# Side-chain substitutions in a minibinder against a bacterial MIP18 family-like protein

The site on this bacterial MIP18 family-like domain-containing protein consists mostly of loops, where aromatic and aliphatic side chains lie among acidic groups and exposed backbone. A binder has to cover the nonpolar surface without stranding the polar groups beside it. All structures here are computed, and each change in binding reflects a model's assessment of the predicted interface rather than a measurement.

Target sequence: MREALREIIDPEIGLNVIQLGLIRNVRIEPDQVMIRMILTTPFCPYGPALIEMTRQKAEQALGIPAFIELGMEMWDFSMMEEGIDLGWGLY

Starting binder, a helical protein of 89 residues: PSRAELRRHLRELERVMRAFRRSGDGRAFIADAMAVLRKYADASRYAQSMVDFARERARAGLPVTPEYVRIVKNDAPLIRFILKRRLAQ

Folding the sequences together gives this model.
Amino acid sequence: MREALREIIDPEIGLNVIQLGLIRNVRIEPDQVMIRMILTTPFCPYGPALIEMTRQKAEQALGIPAFIELGMEMWDFSMMEEGIDLGWGLY
Amino acid sequence: PSRAELRRHLRELERVMRAFRRSGDGRAFIADAMAVLRKYADASRYAQSMVDFARERARAGLPVTPEYVRIVKNDAPLIRFILKRRLAQ
């Protein structure tokens, strides 16, 4: 399932939901999967699409109903997958 | 937008970010940041979304709160990255 979610890409950032660290928790039960997900910013224009694509991909990968719960934590760059370098130089 | 335009927007955004770091003036920061983002808004849904939100807050008479300033402060590096990524393409 986690590798399937790598297909879901934020089109402006150019990284997938796993690379960005948007998937905060996954709880797989016999008859459903619950995914806690966040967005990079409250203003994320792709949020609804990213959430629905994550739900659908998880459901397809596991063959059971998937549900997305929006997390309350604020995203930051430390949540990104190890080895991703964004080039945050001085400004 | 041309590469030259993208470089100008990047420099302008960086100037606004540095000015906020020095002054701590949240009202000026929001106003100046949105002025830069408006120039980029037709090329970025992130920029357009931020500008739209700022416009709706102004229409509603909502003040510039420390929380709102904090959110935009955290988003500015993200917009900076998006501009840099487009320049690298």

Initially, binder helix 1 meets target Y91, helix 3 and its preceding loop engage target D10 to I13 and T40 to Y46, and helix 4 spans from target F43 to the C-terminal loop.

## R to W at position 21

From what the model says, R to W at position 21 likely diminishes binding. In helix 1, arginine hydrogen-bonds to the backbone of target Y91, whereas tryptophan rests against target L90 and Y91. Binder M17 and R80 lose contact with Y91, and binder Y46 loses its hydrogen bond to target T40, suggesting that the bulky ring disturbs the wider fit.

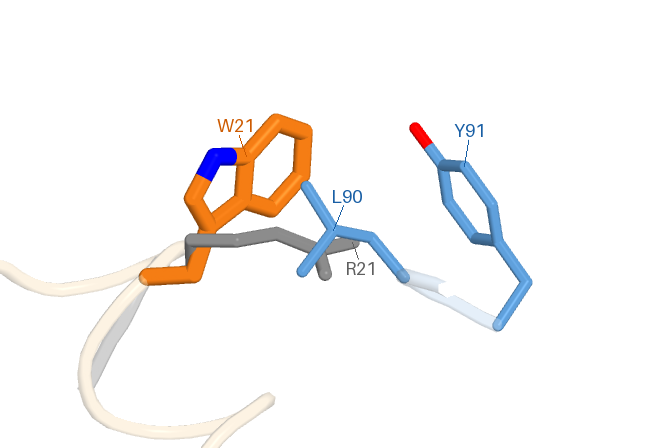
R to W at position 21 near target L90 and Y91, with the old binder overlaid on the new pose (old side chain gray, new orange, target blue). Throughout, dashed lines are the polar contacts of just the one model drawn; the text follows the consensus of the predictions, so the two can differ.

## L to F at position 78

According to the prediction, the variant with L to F at position 78 binds worse than the running best. This helix 4 residue keeps its contact with target I13 and adds T40, W75 and W88. However, binder Y46 loses its hydrogen bond to T40, so the ring may crowd a polar interaction.

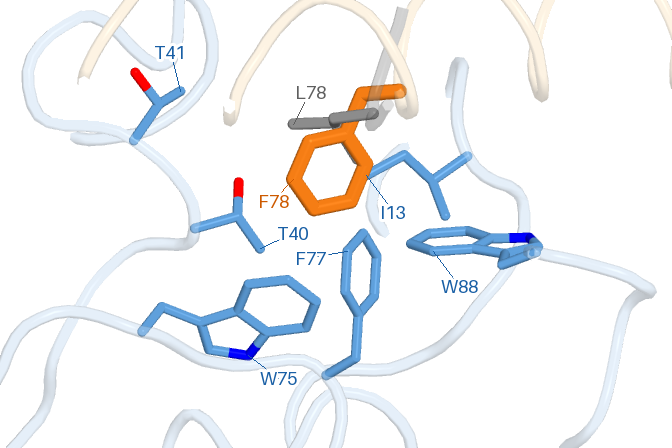
L to F at position 78, with target I13, T40, T41, W75, F77 and W88.

## D to E at position 52

Changing D to E at position 52 leaves the predicted hold neither tighter nor looser. Neither acid makes steady contact with the target from this helix 3 position.

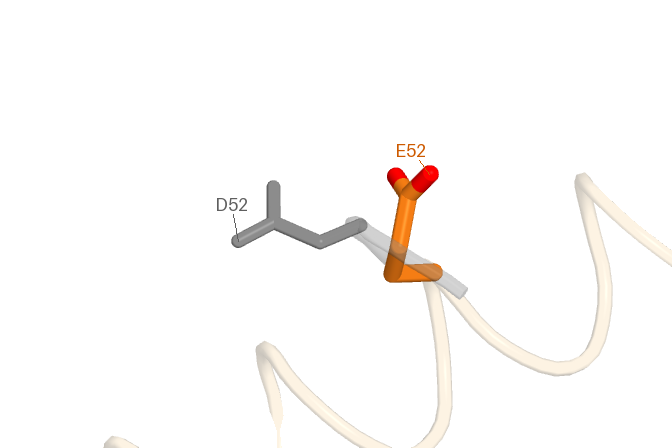
D to E at position 52, with no target residue close enough to draw.

## I to K at position 82

After I to K at position 82, the binder is predicted to bind far more loosely. Isoleucine in helix 4 lies against target E12 and I13, while the lysine mutant cannot be placed reliably. Despite the nearby acid, this spot seems to need nonpolar surface more than a positive charge.

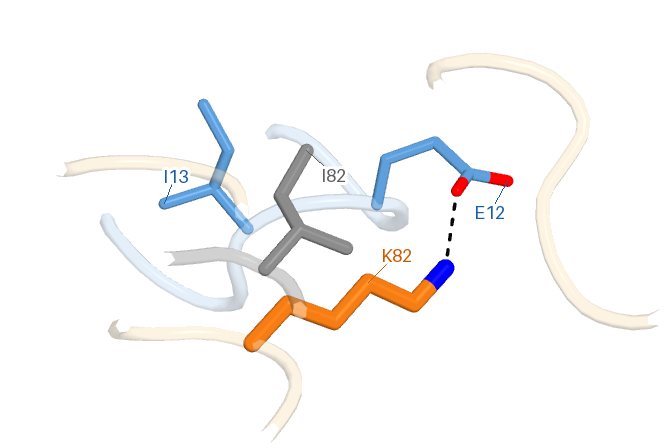
I to K at position 82, with target E12 and I13.

## M to H at position 17

For M to H at position 17, the model reports impaired binding. Methionine in helix 1 touches target Y91, while histidine, shorter and more polar, finds no lasting partner. That loss may be only part of the cause.

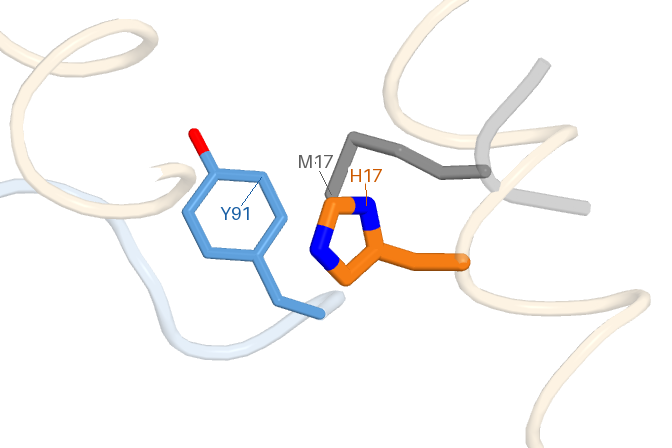
M to H at position 17, with target Y91.

## S to A at position 44

The model indicates that S to A at position 44 likely diminishes binding sharply. This loop serine hydrogen-bonds to target E12, and without it the complex has no dependable pose. Because alanine removes only the hydroxyl, that group probably anchors E12, though it may also shape the binder's loop.

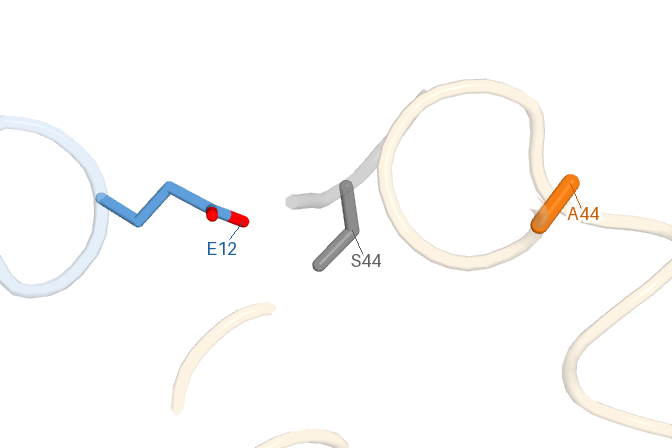
S to A at position 44 near target E12, with the mutant overlaid on the earlier pose.

## R to K at position 18

The mutant with R to K at position 18 is predicted to bind about as well as the running best. Arginine in helix 1 leans on target Y91, which lysine only grazes. Binder M17 also loses Y91, while binder R80 gains a hydrogen bond to the target G87 backbone, possibly compensating.

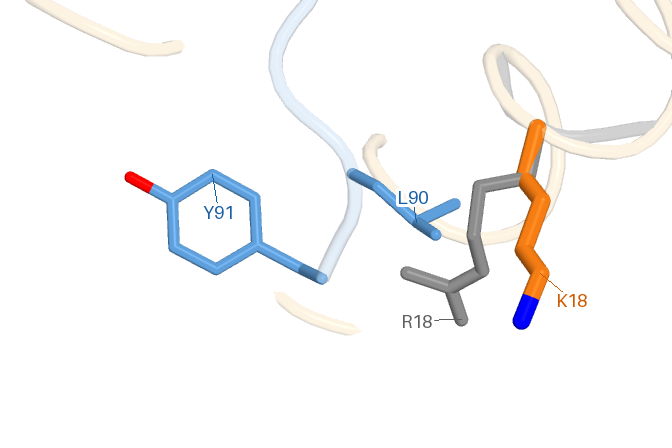
R to K at position 18 near target L90 and Y91, with the old binder overlaid on the new pose.

## F to Y at position 81

Substituting F to Y at position 81 has little effect on the modelled hold. Both rings sit against target I13 and L86 from helix 4, and the added hydroxyl appears tolerated without forming a hydrogen bond.

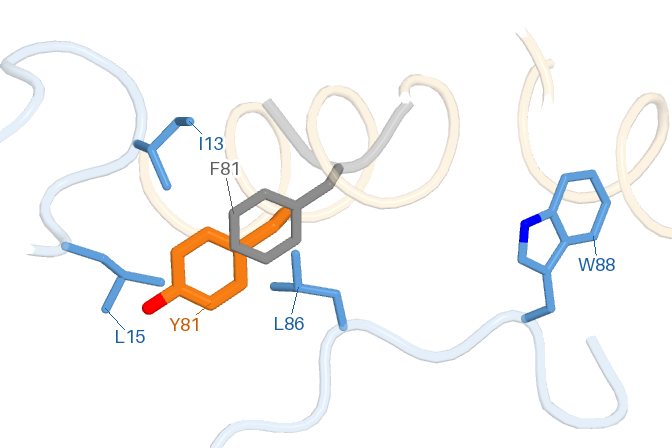
F to Y at position 81, with target I13, L15, L86 and W88.

## R to H at position 18

After R to H at position 18, the binder is expected to bind about as before. Like lysine, histidine scarcely reaches target Y91, and binder R80 again bonds to the target G87 backbone. Arginine's contact here seems dispensable.

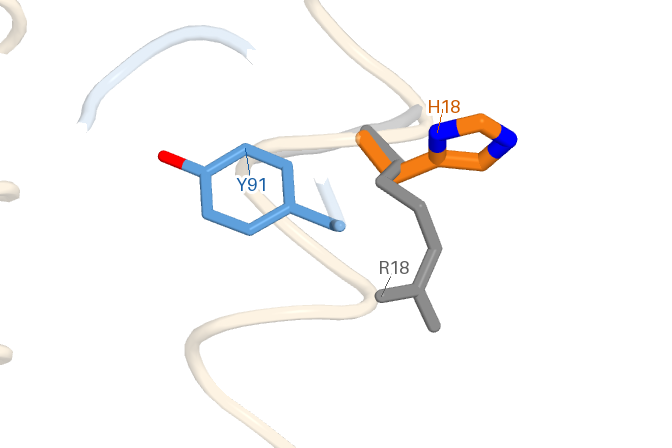
R to H at position 18 near target Y91, with the old binder overlaid on the new pose.

## F to H at position 53

For F to H at position 53, the model reports improved binding. Both rings contact target F43 from helix 3, and binder Y68 now joins them, perhaps because the smaller imidazole leaves room. The gain comes despite binder R21 losing its bond to target Y91 and binder P77 leaving target W88. This mutant replaces the starting design as the running best.

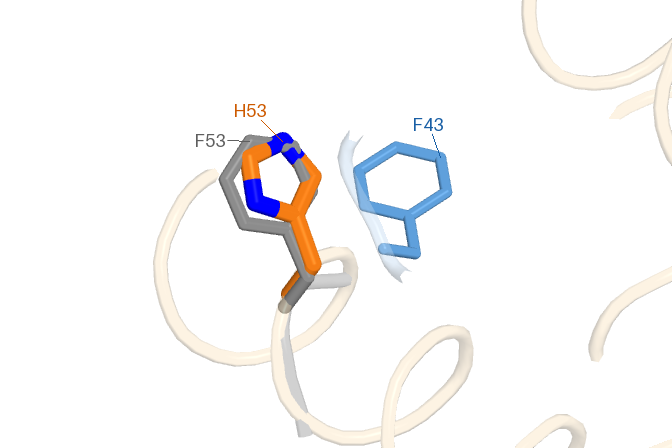
F to H at position 53, with target F43.

## S to F at position 49

By the model's account, S to F at position 49 likely diminishes binding. Serine in helix 3 touches target F43 and hydrogen-bonds to its backbone. Phenylalanine cannot make that bond and contacts target P45 instead. Binder Y46 also loses its bond to target T40, and binder R85 its side-chain packing against target I13.

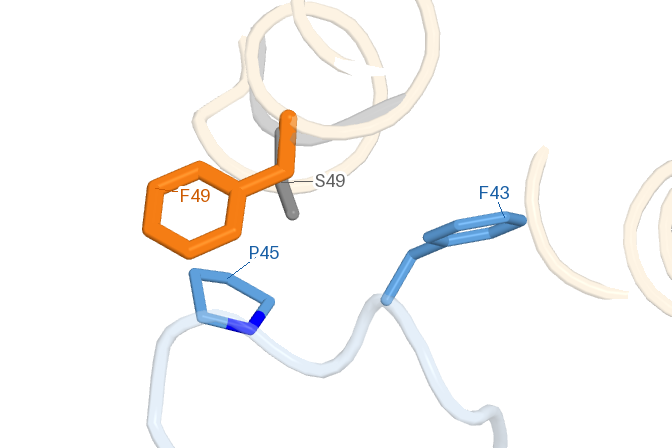
S to F at position 49, with target F43 and P45.

## S to W at position 49

According to the prediction, S to W at position 49 yields far worse binding than the running best. Tryptophan covers target F43, C44 and P45 but also forfeits the backbone hydrogen bond. Together, the two aromatic mutants suggest a tight space suited to a small polar side chain.

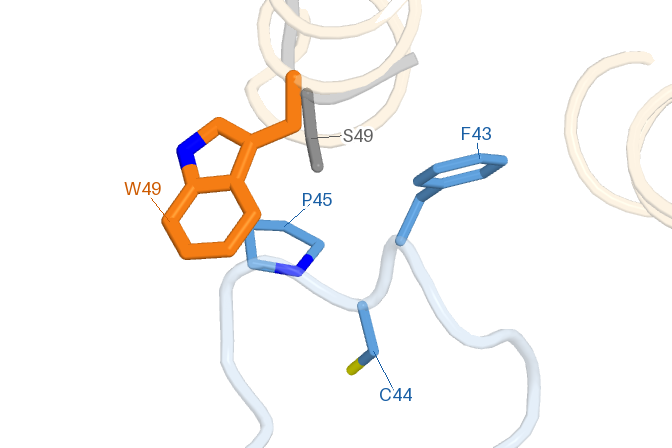
S to W at position 49, with target F43, C44 and P45.

## R to A at position 80

Changing R to A at position 80 leaves the predicted hold about the same. Arginine in helix 4 hydrogen-bonds to the target L90 backbone, while alanine merely brushes target W88, and binder F81 trades W88 for target L15. The lost bond apparently contributes little.

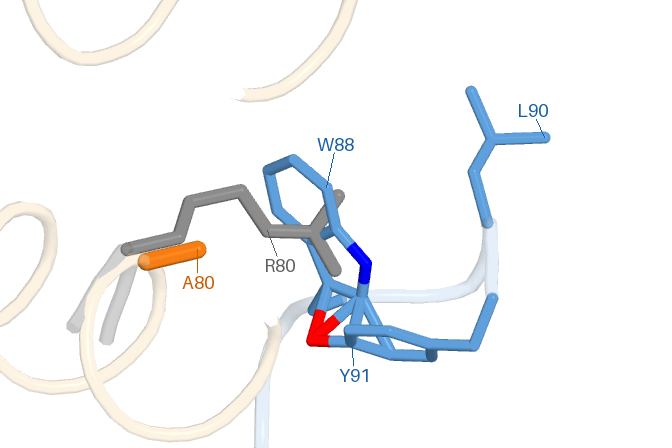
R to A at position 80, with target W88, L90 and Y91.

## F to I at position 81

After F to I at position 81, the binder is predicted to bind more loosely. In the running best, phenylalanine contacts target I13 and W88. Isoleucine gives up I13 and touches target F77, L86 and W88, and new bonds from binder R85 to the target P11 and E12 backbone do not compensate. Since tyrosine is tolerated, the position appears to prefer an aromatic ring.

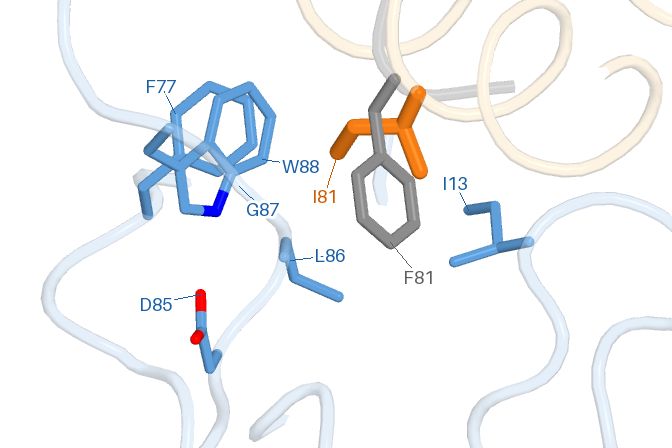
F to I at position 81, with target I13, F77, D85, L86, G87 and W88.

## D to N at position 75

For D to N at position 75, the model reports severely impaired binding. Aspartate in helix 4 hydrogen-bonds to target T41, whereas asparagine bonds to the target T40 backbone. Binder M50 and I71 both lose target F43, although some contacts form elsewhere. The carboxylate, a stronger acceptor than the similarly sized amide, probably holds this target loop in register.

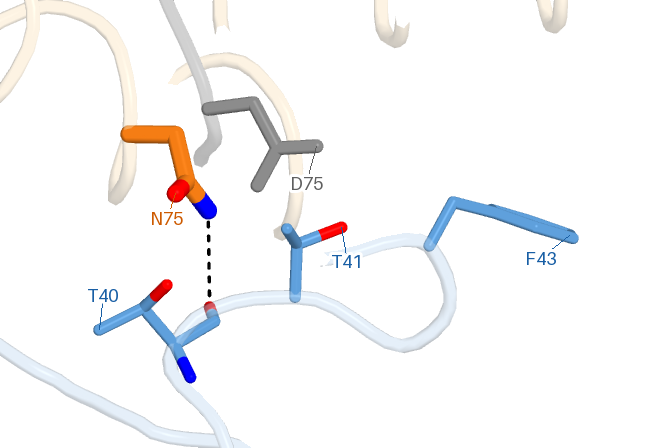
D to N at position 75, with target T40, T41 and F43.

## P to R at position 77

From what the model says, P to R at position 77 likely enhances binding greatly. Proline in helix 4 touches only target F77. Arginine keeps that contact, forms a salt bridge with target D76, lies against target Y91 and hydrogen-bonds to the target L90 backbone. Nearby, binder N74 gains target M74, and binder L78 shifts from target I13 to T40. A long, positive side chain plausibly suits this acidic and aromatic patch, and removing proline may also relax the helix. This mutant becomes the running best.

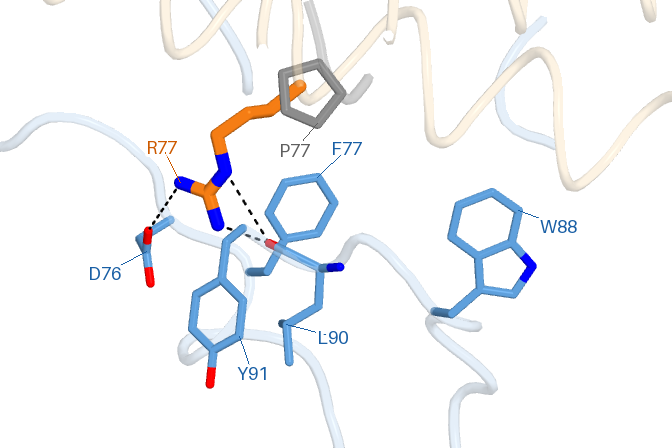
P to R at position 77, with target D76, F77, W88, L90 and Y91.

## The final design

The best design overall carries F to H at position 53 and P to R at position 77. Its interface is modelled with confidence, and it is predicted to bind far better than the starting design.

Final sequence: PSRAELRRHLRELERVMRAFRRSGDGRAFIADAMAVLRKYADASRYAQSMVDHARERARAGLPVTPEYVRIVKNDARLIRFILKRRLAQ

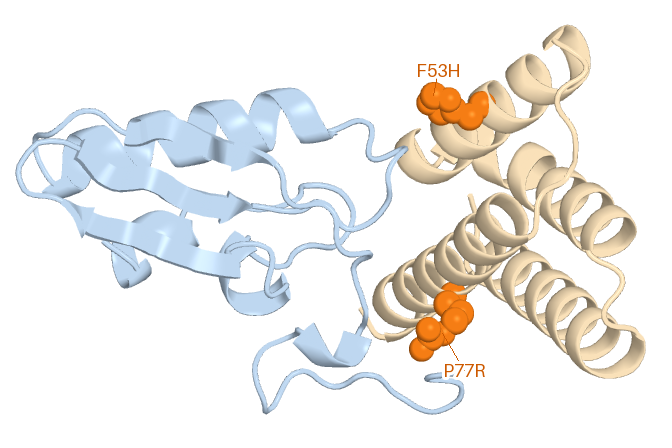
The final complex, with the target pale blue, the binder pale orange and side chains that differ from the start as orange spheres.

## What the target wants from a binder

The predictions favor precisely placed polar groups on the binder: S44 for target E12, a small S49 for the target F43 backbone, a carboxylate at 75 for target T41, and R77 for target D76 and its aromatic neighbors. Binder Y46, never substituted, sits centrally and bonds to target D10 and T40.

Around these, the model prefers H53 beside target F43, with binder M50, Y68 and I71 completing the enclosure. It also favors nonpolar I82 against target I13, an aromatic ring at 81 and leucine over phenylalanine at 78. Binder positions 18, 52 and 80 tolerate the substitutions tried.

The predictions argue against large rings at binder positions 21, 49 and 78, histidine at 17, lysine at 82, and loss of the hydroxyl at 44 or the charge at 75. Added bulk tends to weaken predicted binding here when it displaces a hydrogen bond, even if it touches more of the target.